# Mutating a minibinder against a Mu transposase domain-containing protein

The target was a Mu transposase domain-containing protein from Bifidobacterium jacchi.

Target sequence: MMIPLPVVPYETGERIGPRKVASDCHVVYRRNRYSAPHRLVGCMVELRETSDALEIWHGGERVAVHRLFDAGQSNRSSTRDADLPDKARWREWDEGRVRS

Starting binder: MLEEFIEKLGKRLSSKYGMKARVSEFIKDDEVYPSVFFSYTKNNHEYIFRVTLDKNGKYRLAFIDKKGKEKDRKLIRRIIKKEYKELKKELNQ

Predicted starting complex, target first:
């Protein structure tokens, strides 16, 4: 075999089909997780991979863009504060505080 | 150094409490903060929460929702506080 054919990644051949947004507000792609807006938990979204980004689409709109983790990375998450429900977003309290 | 701390915290809680840990990048205002998501199942309910370190290494804890029992969330908060302090002491001596 003088020149191996590029099988993956090619921009259109890999089925980045619908993914369900899990209860943690993330979808799974290549063993890593990427957040989507919390209102979409339980919904199906579509993924589109560009050269170094992962796009998440719902209802014809792009709802999230993440930097794609390197191929050797797994079991990692990319989480946007804006995707989380208000109570899970960045908070101003520090260690030792108890929320009521 | 903060990334190393967060990774060790994840491993510590997985080892001692059976929590599942996922190291993460938390993105706010175009800044990336070291973070770890935990999943912990108790009483047939999966509690999902995040521990994120600020620039000073102080932790912030957030659950993704208020489902489940408040007593379980309070227990989790106490566990995180205890283990963070113990790990911080172990690494700073």
């Amino acid at each position: 075999m003088m020149i191996p054919l590029p099988v993956v990644p090619y921009e259109t051949g890999e089925r980045i089909g619908p993914r369900k947004v899990a209860s943690d507000c993330h979808v799974v792609y290549r063993r890593n997780r990427y957040s989507a807006p919390h209102r979409l938990v339980g919904c199906m979204v579509e993924l589109r991979e560009t050269s170094d980004a992962l796009e998440i689409w719902h209802g014809g709109e792009r709802v999230a863009v993440h930097r794609l983790f390197d191929a050797g990375q797994s079991n990692r998450s990319s989480t946007r504060d804006a995707d989380l429900p208000d109570k899970a977003r960045w908070r101003e309290w520090d260690e030792g505080r108890v929320r009521s | 150094m903060l990334e190393e701390f967060i990774e060790k915290l994840g491993k510590r809680l997985s080892s001692k409490y059976g929590m599942k840990a996922r190291v993460s990048e938390f993105i706010k205002d175009d800044e990336v903060y070291p973070s770890v998501f935990f999943s912990y199942t108790k009483n047939n309910h999966e509690y999902i929460f995040r521990v994120t370190l600020d620039k000073n290494g102080k932790y912030r804890l957030a659950f993704i929702d208020k489902k489940g029992k408040e007593k379980d969330r309070k227990l989790i908060r106490r566990i995180i506080k205890k283990e963070y302090k113990e790990l911080k002491k172990e690494l700073n001596q």

All structures and binding effects described here were predicted by computer, not measured in a lab.

## 1. D54->V

Binder D54, on strand 3, rested against target W90. Predicted affinity declined from the reference (the best design so far, here the starting binder). Valine still touched W90, and binder K28 gained a salt bridge to target D81, but contacts with target A88, R91 and E95 were lost. The branched, nonpolar side chain may have disturbed nearby packing.

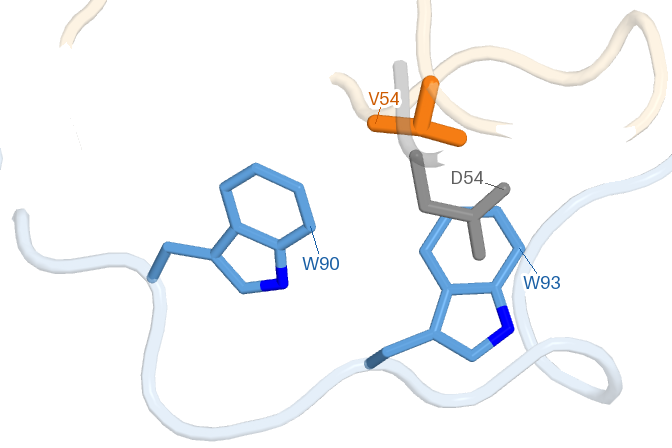
D54->V near target W90 and W93, with the old side chain gray, the new one orange and target residues blue. Here and below, any dashes link polar atoms that lie close in one sampled model; the discussion ignores those that don't recur across predictions.

## 2. E25->P

Binder E25, on strand 1, made backbone hydrogen bonds with target S77 and T79. For this variant, expected binding was far weaker than the reference's. No reliable bound arrangement emerged. Proline lacks an amide hydrogen and restricts the backbone, so it probably broke the pairing between binder and target strands.

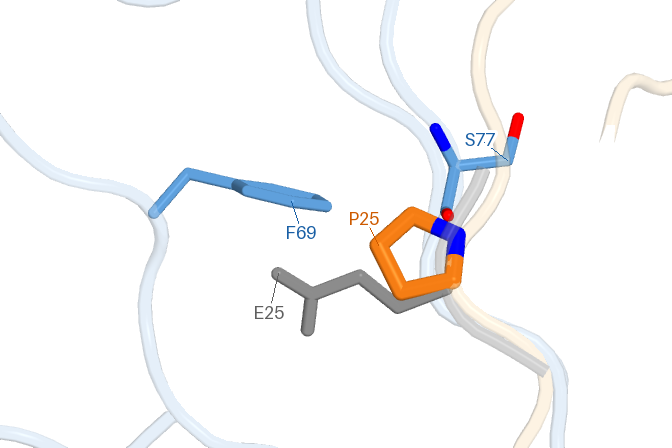
E25->P beside target F69 and S77.

## 3. I27->M

Further along strand 1, binder I27 paired with the backbone of target T79 and D81 and leaned on R80. The change was predicted to be neutral for binding and was not kept. Methionine preserved those contacts and added packing against target S78 and T79, apparently without net benefit.

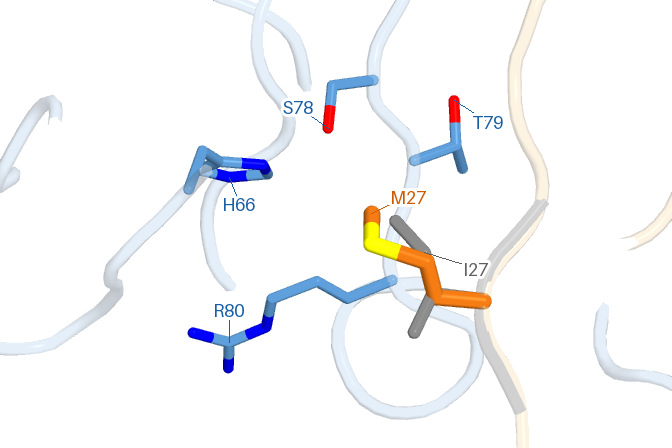
I27->M with target H66, S78, T79 and R80.

## 4. D54->S

This mutation shortened binder D54, the strand 3 neighbor of target W90. In silico, affinity was on par with the reference. Serine had no persistent target contact, suggesting that touching W90 from here was dispensable. Since aspartate and serine both fared better than valine, a polar side chain may suit this position.

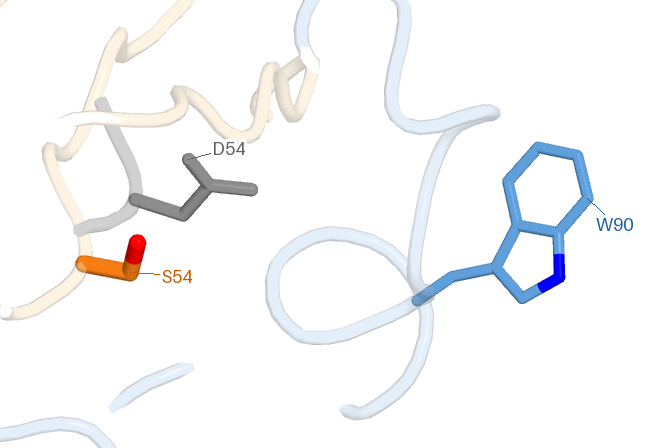
D54->S next to target W90.

## 5. E46->Q

Binder E46, on strand 3, only grazed target S23. Predicted affinity showed no real departure from the reference. Glutamine formed no lasting contact with the target, so the charge at this peripheral site probably mattered little.

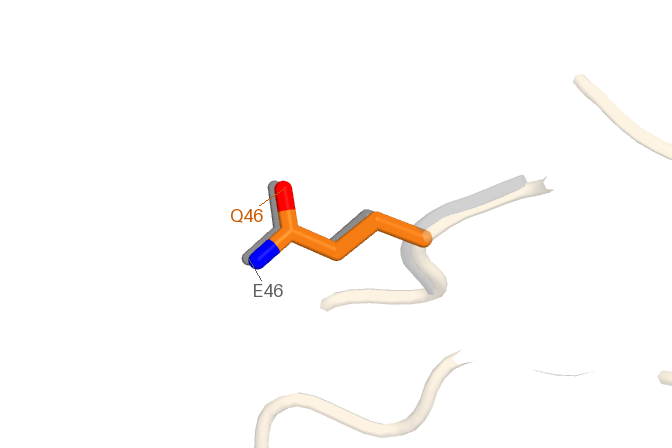
E46->Q, with the old binder overlaid on the new pose and no target residue near enough to draw.

## 6. I27->D

Aspartate replaced binder I27, which lay against target R80 within the paired strands. We'd expect this variant to bind more weakly than the reference. Its position on the target was uncertain, leaving no contacts to interpret. Isoleucine and methionine both offer nonpolar bulk and suit a strand better than aspartate, which may explain the difference.

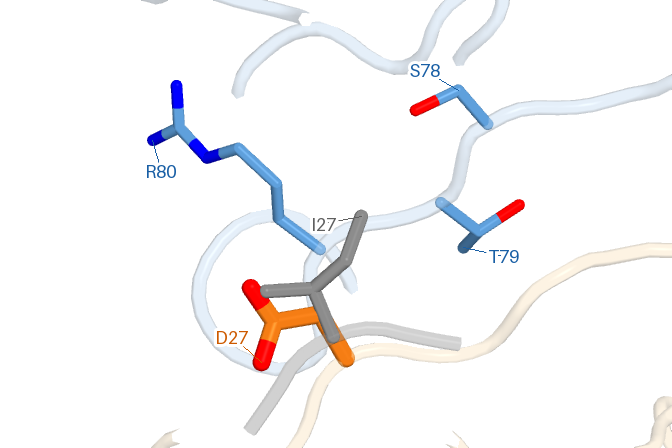
I27->D alongside target S78, T79 and R80.

## 7. K88->L

Binder K88, on helix 2, made only glancing contact with target E95. The change was modelled as neutral for binding. Leucine did not engage the target consistently, and any attraction between the original opposite charges had evidently contributed little.

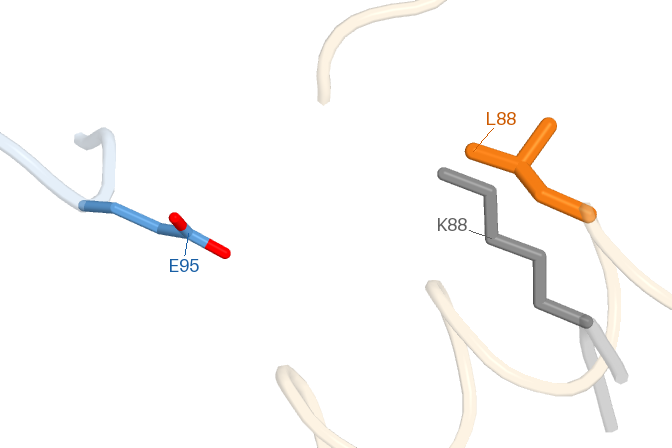
K88->L near target E95.

## 8. E25->D

This mutation removed one methylene from binder E25, whose backbone bonded to target S77 and T79. In silico, affinity improved, and the variant became the new reference. Aspartate retained the strand pairing that proline had presumably disrupted. No new contact appeared in this comparison, and binder Y59 lost its packing against target E95, so the contacts did not explain the gain.

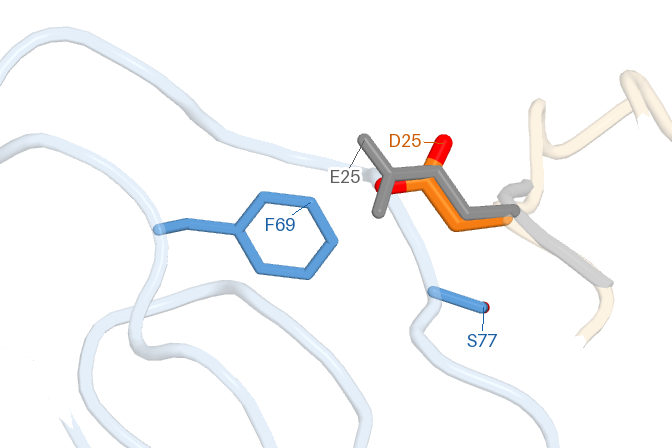
E25->D beside target F69 and S77.

## 9. R50->F

Binder R50, on strand 3, hydrogen-bonded to the backbone of target A88. The prediction was a large improvement in affinity over the reference. Phenylalanine traded that bond for packing against target L84 and A88. An aromatic ring probably suited this nonpolar patch better than a flexible, charged side chain that is costly to bury. The reference now carried E25->D + R50->F.

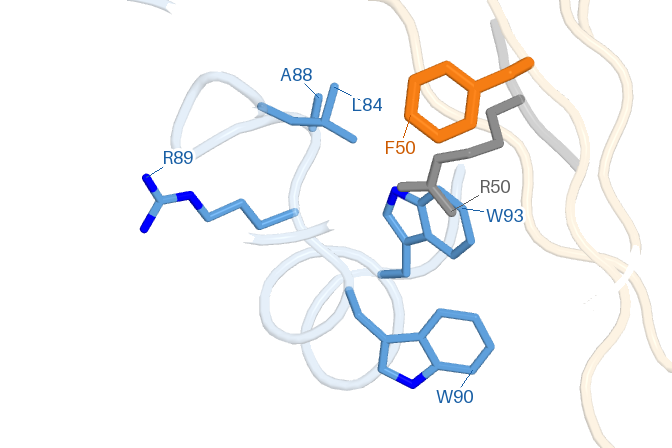
R50->F among target L84, A88, R89, W90 and W93.

## 10. R22->Y

Binder R22, on strand 1, formed a salt bridge with target D24 and a hydrogen bond with S77, while lying against target R33, R76 and S77. Expected binding for the variant was far weaker than the reference's. Tyrosine touched only target R33 and N75. Losing both polar interactions likely outweighed any relief from removing a positive charge near R33.

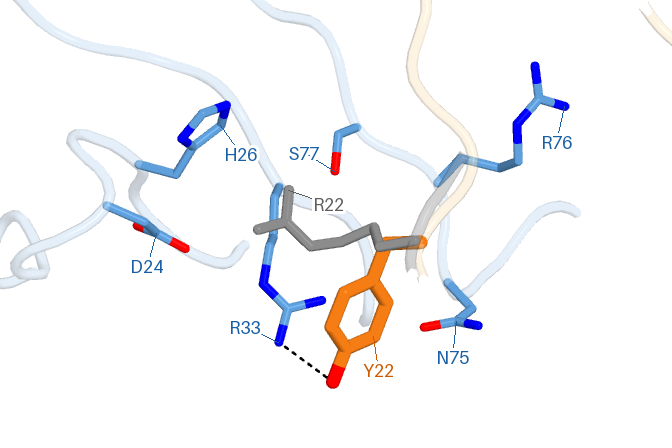
R22->Y with target D24, R33, N75, R76 and S77.

## 11. F26->K

Binder F26, on strand 1, nestled among target T79, D81, L84 and W90. The change was predicted to hurt binding badly. Lysine gained a salt bridge with target D81 and still reached L84, but lost T79 and W90. A charge pair apparently could not replace the broad packing surface of the ring.

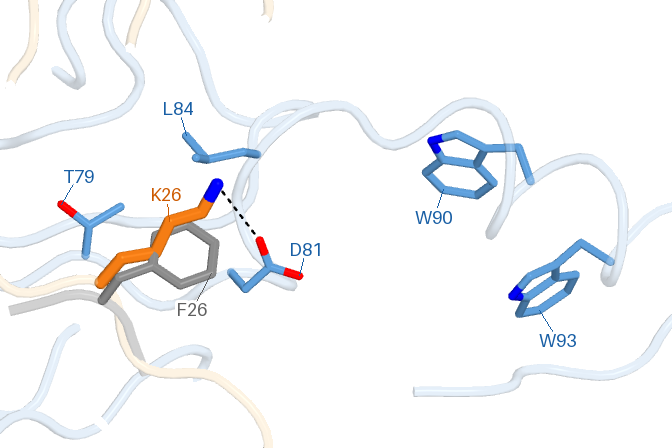
F26->K among target T79, D81, L84, W90 and W93.

## 12. A62->M

Binder A62, on strand 4, sat against target A88. In silico, affinity fell sharply relative to the reference. Methionine contacted target R89 instead, and the binder shifted, separating its F50 from target A88 and its Y33 from target W90. There was probably too little room for the longer side chain.

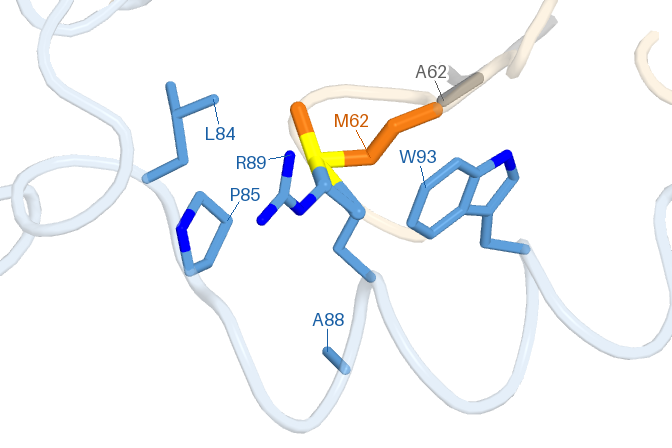
A62->M near target L84, P85, A88, R89 and W93.

## 13. K28->A

Binder K28, on strand 1, lay against target D81 and W90. Computed affinity declined from the reference. Alanine still touched both residues, while binder R22 lost packing against target R76 and S77. The longer lysine may have helped seat the whole strand, although the local contacts offered no clear explanation.

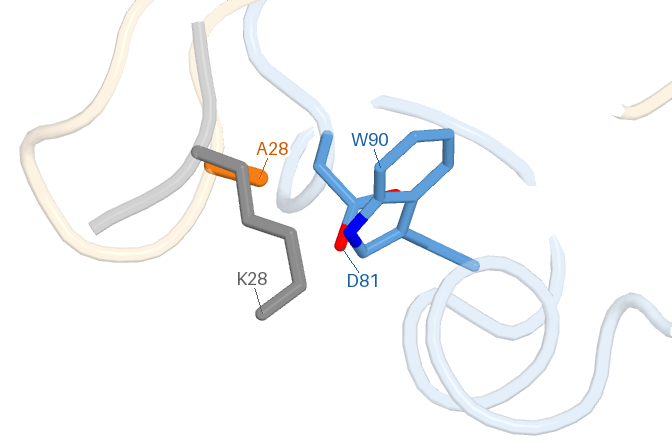
K28->A beside target D81 and W90.

## 14. R22->M

Methionine replaced binder R22, the partner of target D24 and S77. We'd expect weaker binding for this variant than for the reference. It packed against target R33, N75, R76 and S77 but made neither of arginine's polar interactions. That fuller packing may explain why it cost less than tyrosine, while both results pointed to the value of the salt bridge and hydrogen bond.

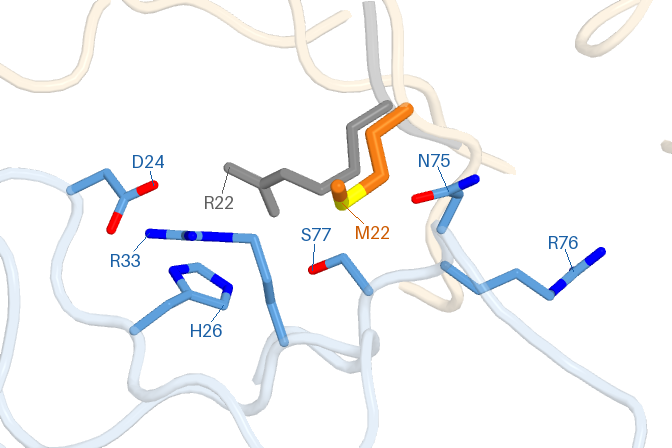
R22->M with target D24, R33, N75, R76 and S77.

## 15. L61->M

Binder L61, on strand 4, just brushed target V98. The change came out neutral for predicted binding. Methionine made no sustained target contact, consistent with a conservative swap at the edge of the interface.

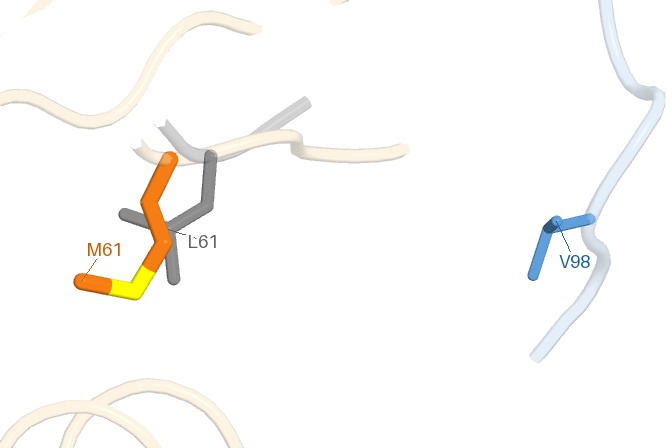
L61->M near target V98.

## 16. L53->P

Binder L53, on strand 3, scarcely reached target W90. In silico, affinity dropped far below the reference's. Proline had no stable target contact, and the binder moved, with its F37 leaving target T79 and its F50 leaving target A88. Proline likely distorted the sheet that presented these side chains.

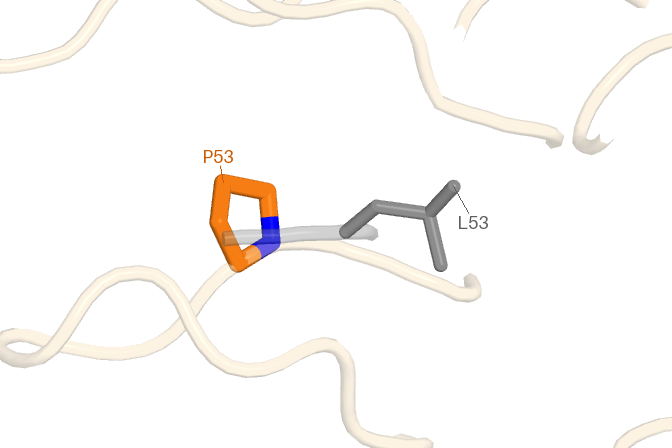
L53->P, with the old binder superimposed on the new pose and no target residue close enough to show.

## 17. R77->E

Binder R77, on helix 2, lay against target R99 and hydrogen-bonded to its backbone. Predicted affinity declined steeply from the reference. Glutamate only skimmed target R91, and the binder repositioned, pulling its K28 and Y33 off target W90. Glutamate's side chain cannot donate a hydrogen bond as arginine's does, so the mutation may have released an anchor on the target's tail.

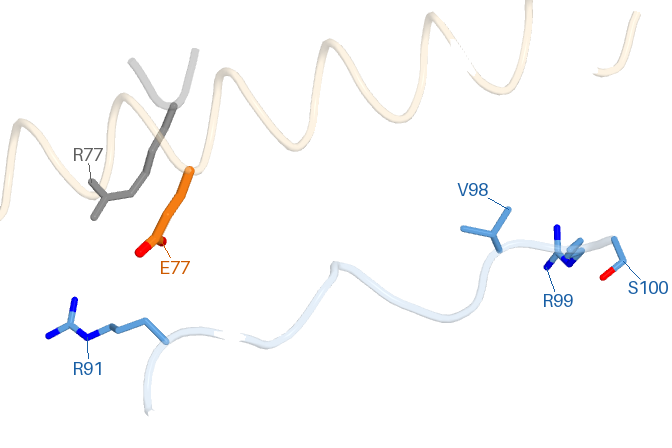
R77->E with target R91, V98, R99 and S100.

## The final design

The best design carried E25->D + R50->F and was predicted to bind far better than the starting binder.

Final sequence: MLEEFIEKLGKRLSSKYGMKARVSDFIKDDEVYPSVFFSYTKNNHEYIFFVTLDKNGKYRLAFIDKKGKEKDRKLIRRIIKKEYKELKKELNQ

Its interface was modelled with confidence. In that model, binder D25 formed a salt bridge with target R76. This could have contributed to the benefit of E25->D, though it did not appear when the mutation was first compared.

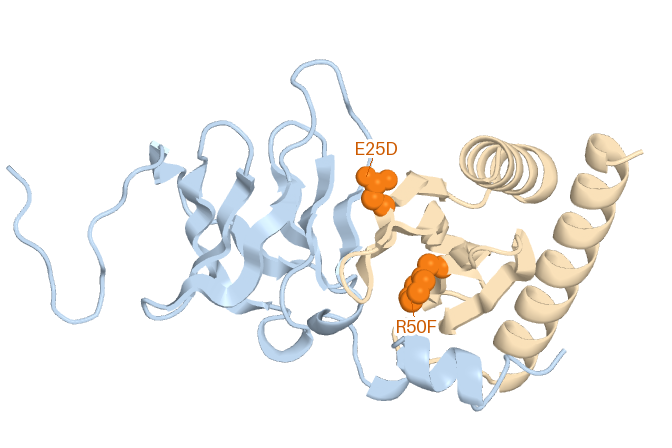
The final complex, with the target pale blue, the binder pale orange and the side chains changed by E25->D + R50->F as orange spheres.

## What this target wants from a binder

The predictions favored a binder strand, spanning positions 23 to 27, that paired backbone to backbone with target S77, T79 and D81. Along it, aspartate was preferred to glutamate at position 25, and position 27 accepted isoleucine or methionine but not aspartate.

They also favored aromatic packing on the patch formed by target L84, A88 and W90. Phenylalanine at binder positions 26 and 50 did much better than the positively charged alternative at each. Nearby, binder position 62 favored small alanine over methionine, 28 favored lysine over alanine, and 54 favored aspartate or serine over valine.

Arginine was the preferred residue at two apparent anchors: binder R22 against target D24 and S77, and binder R77 against target R99. Swaps at peripheral binder positions 46, 61 and 88 made little difference. The predictions argued against removing those arginines, crowding target A88, or putting proline in the binder's strands, even at a position that hardly met the target.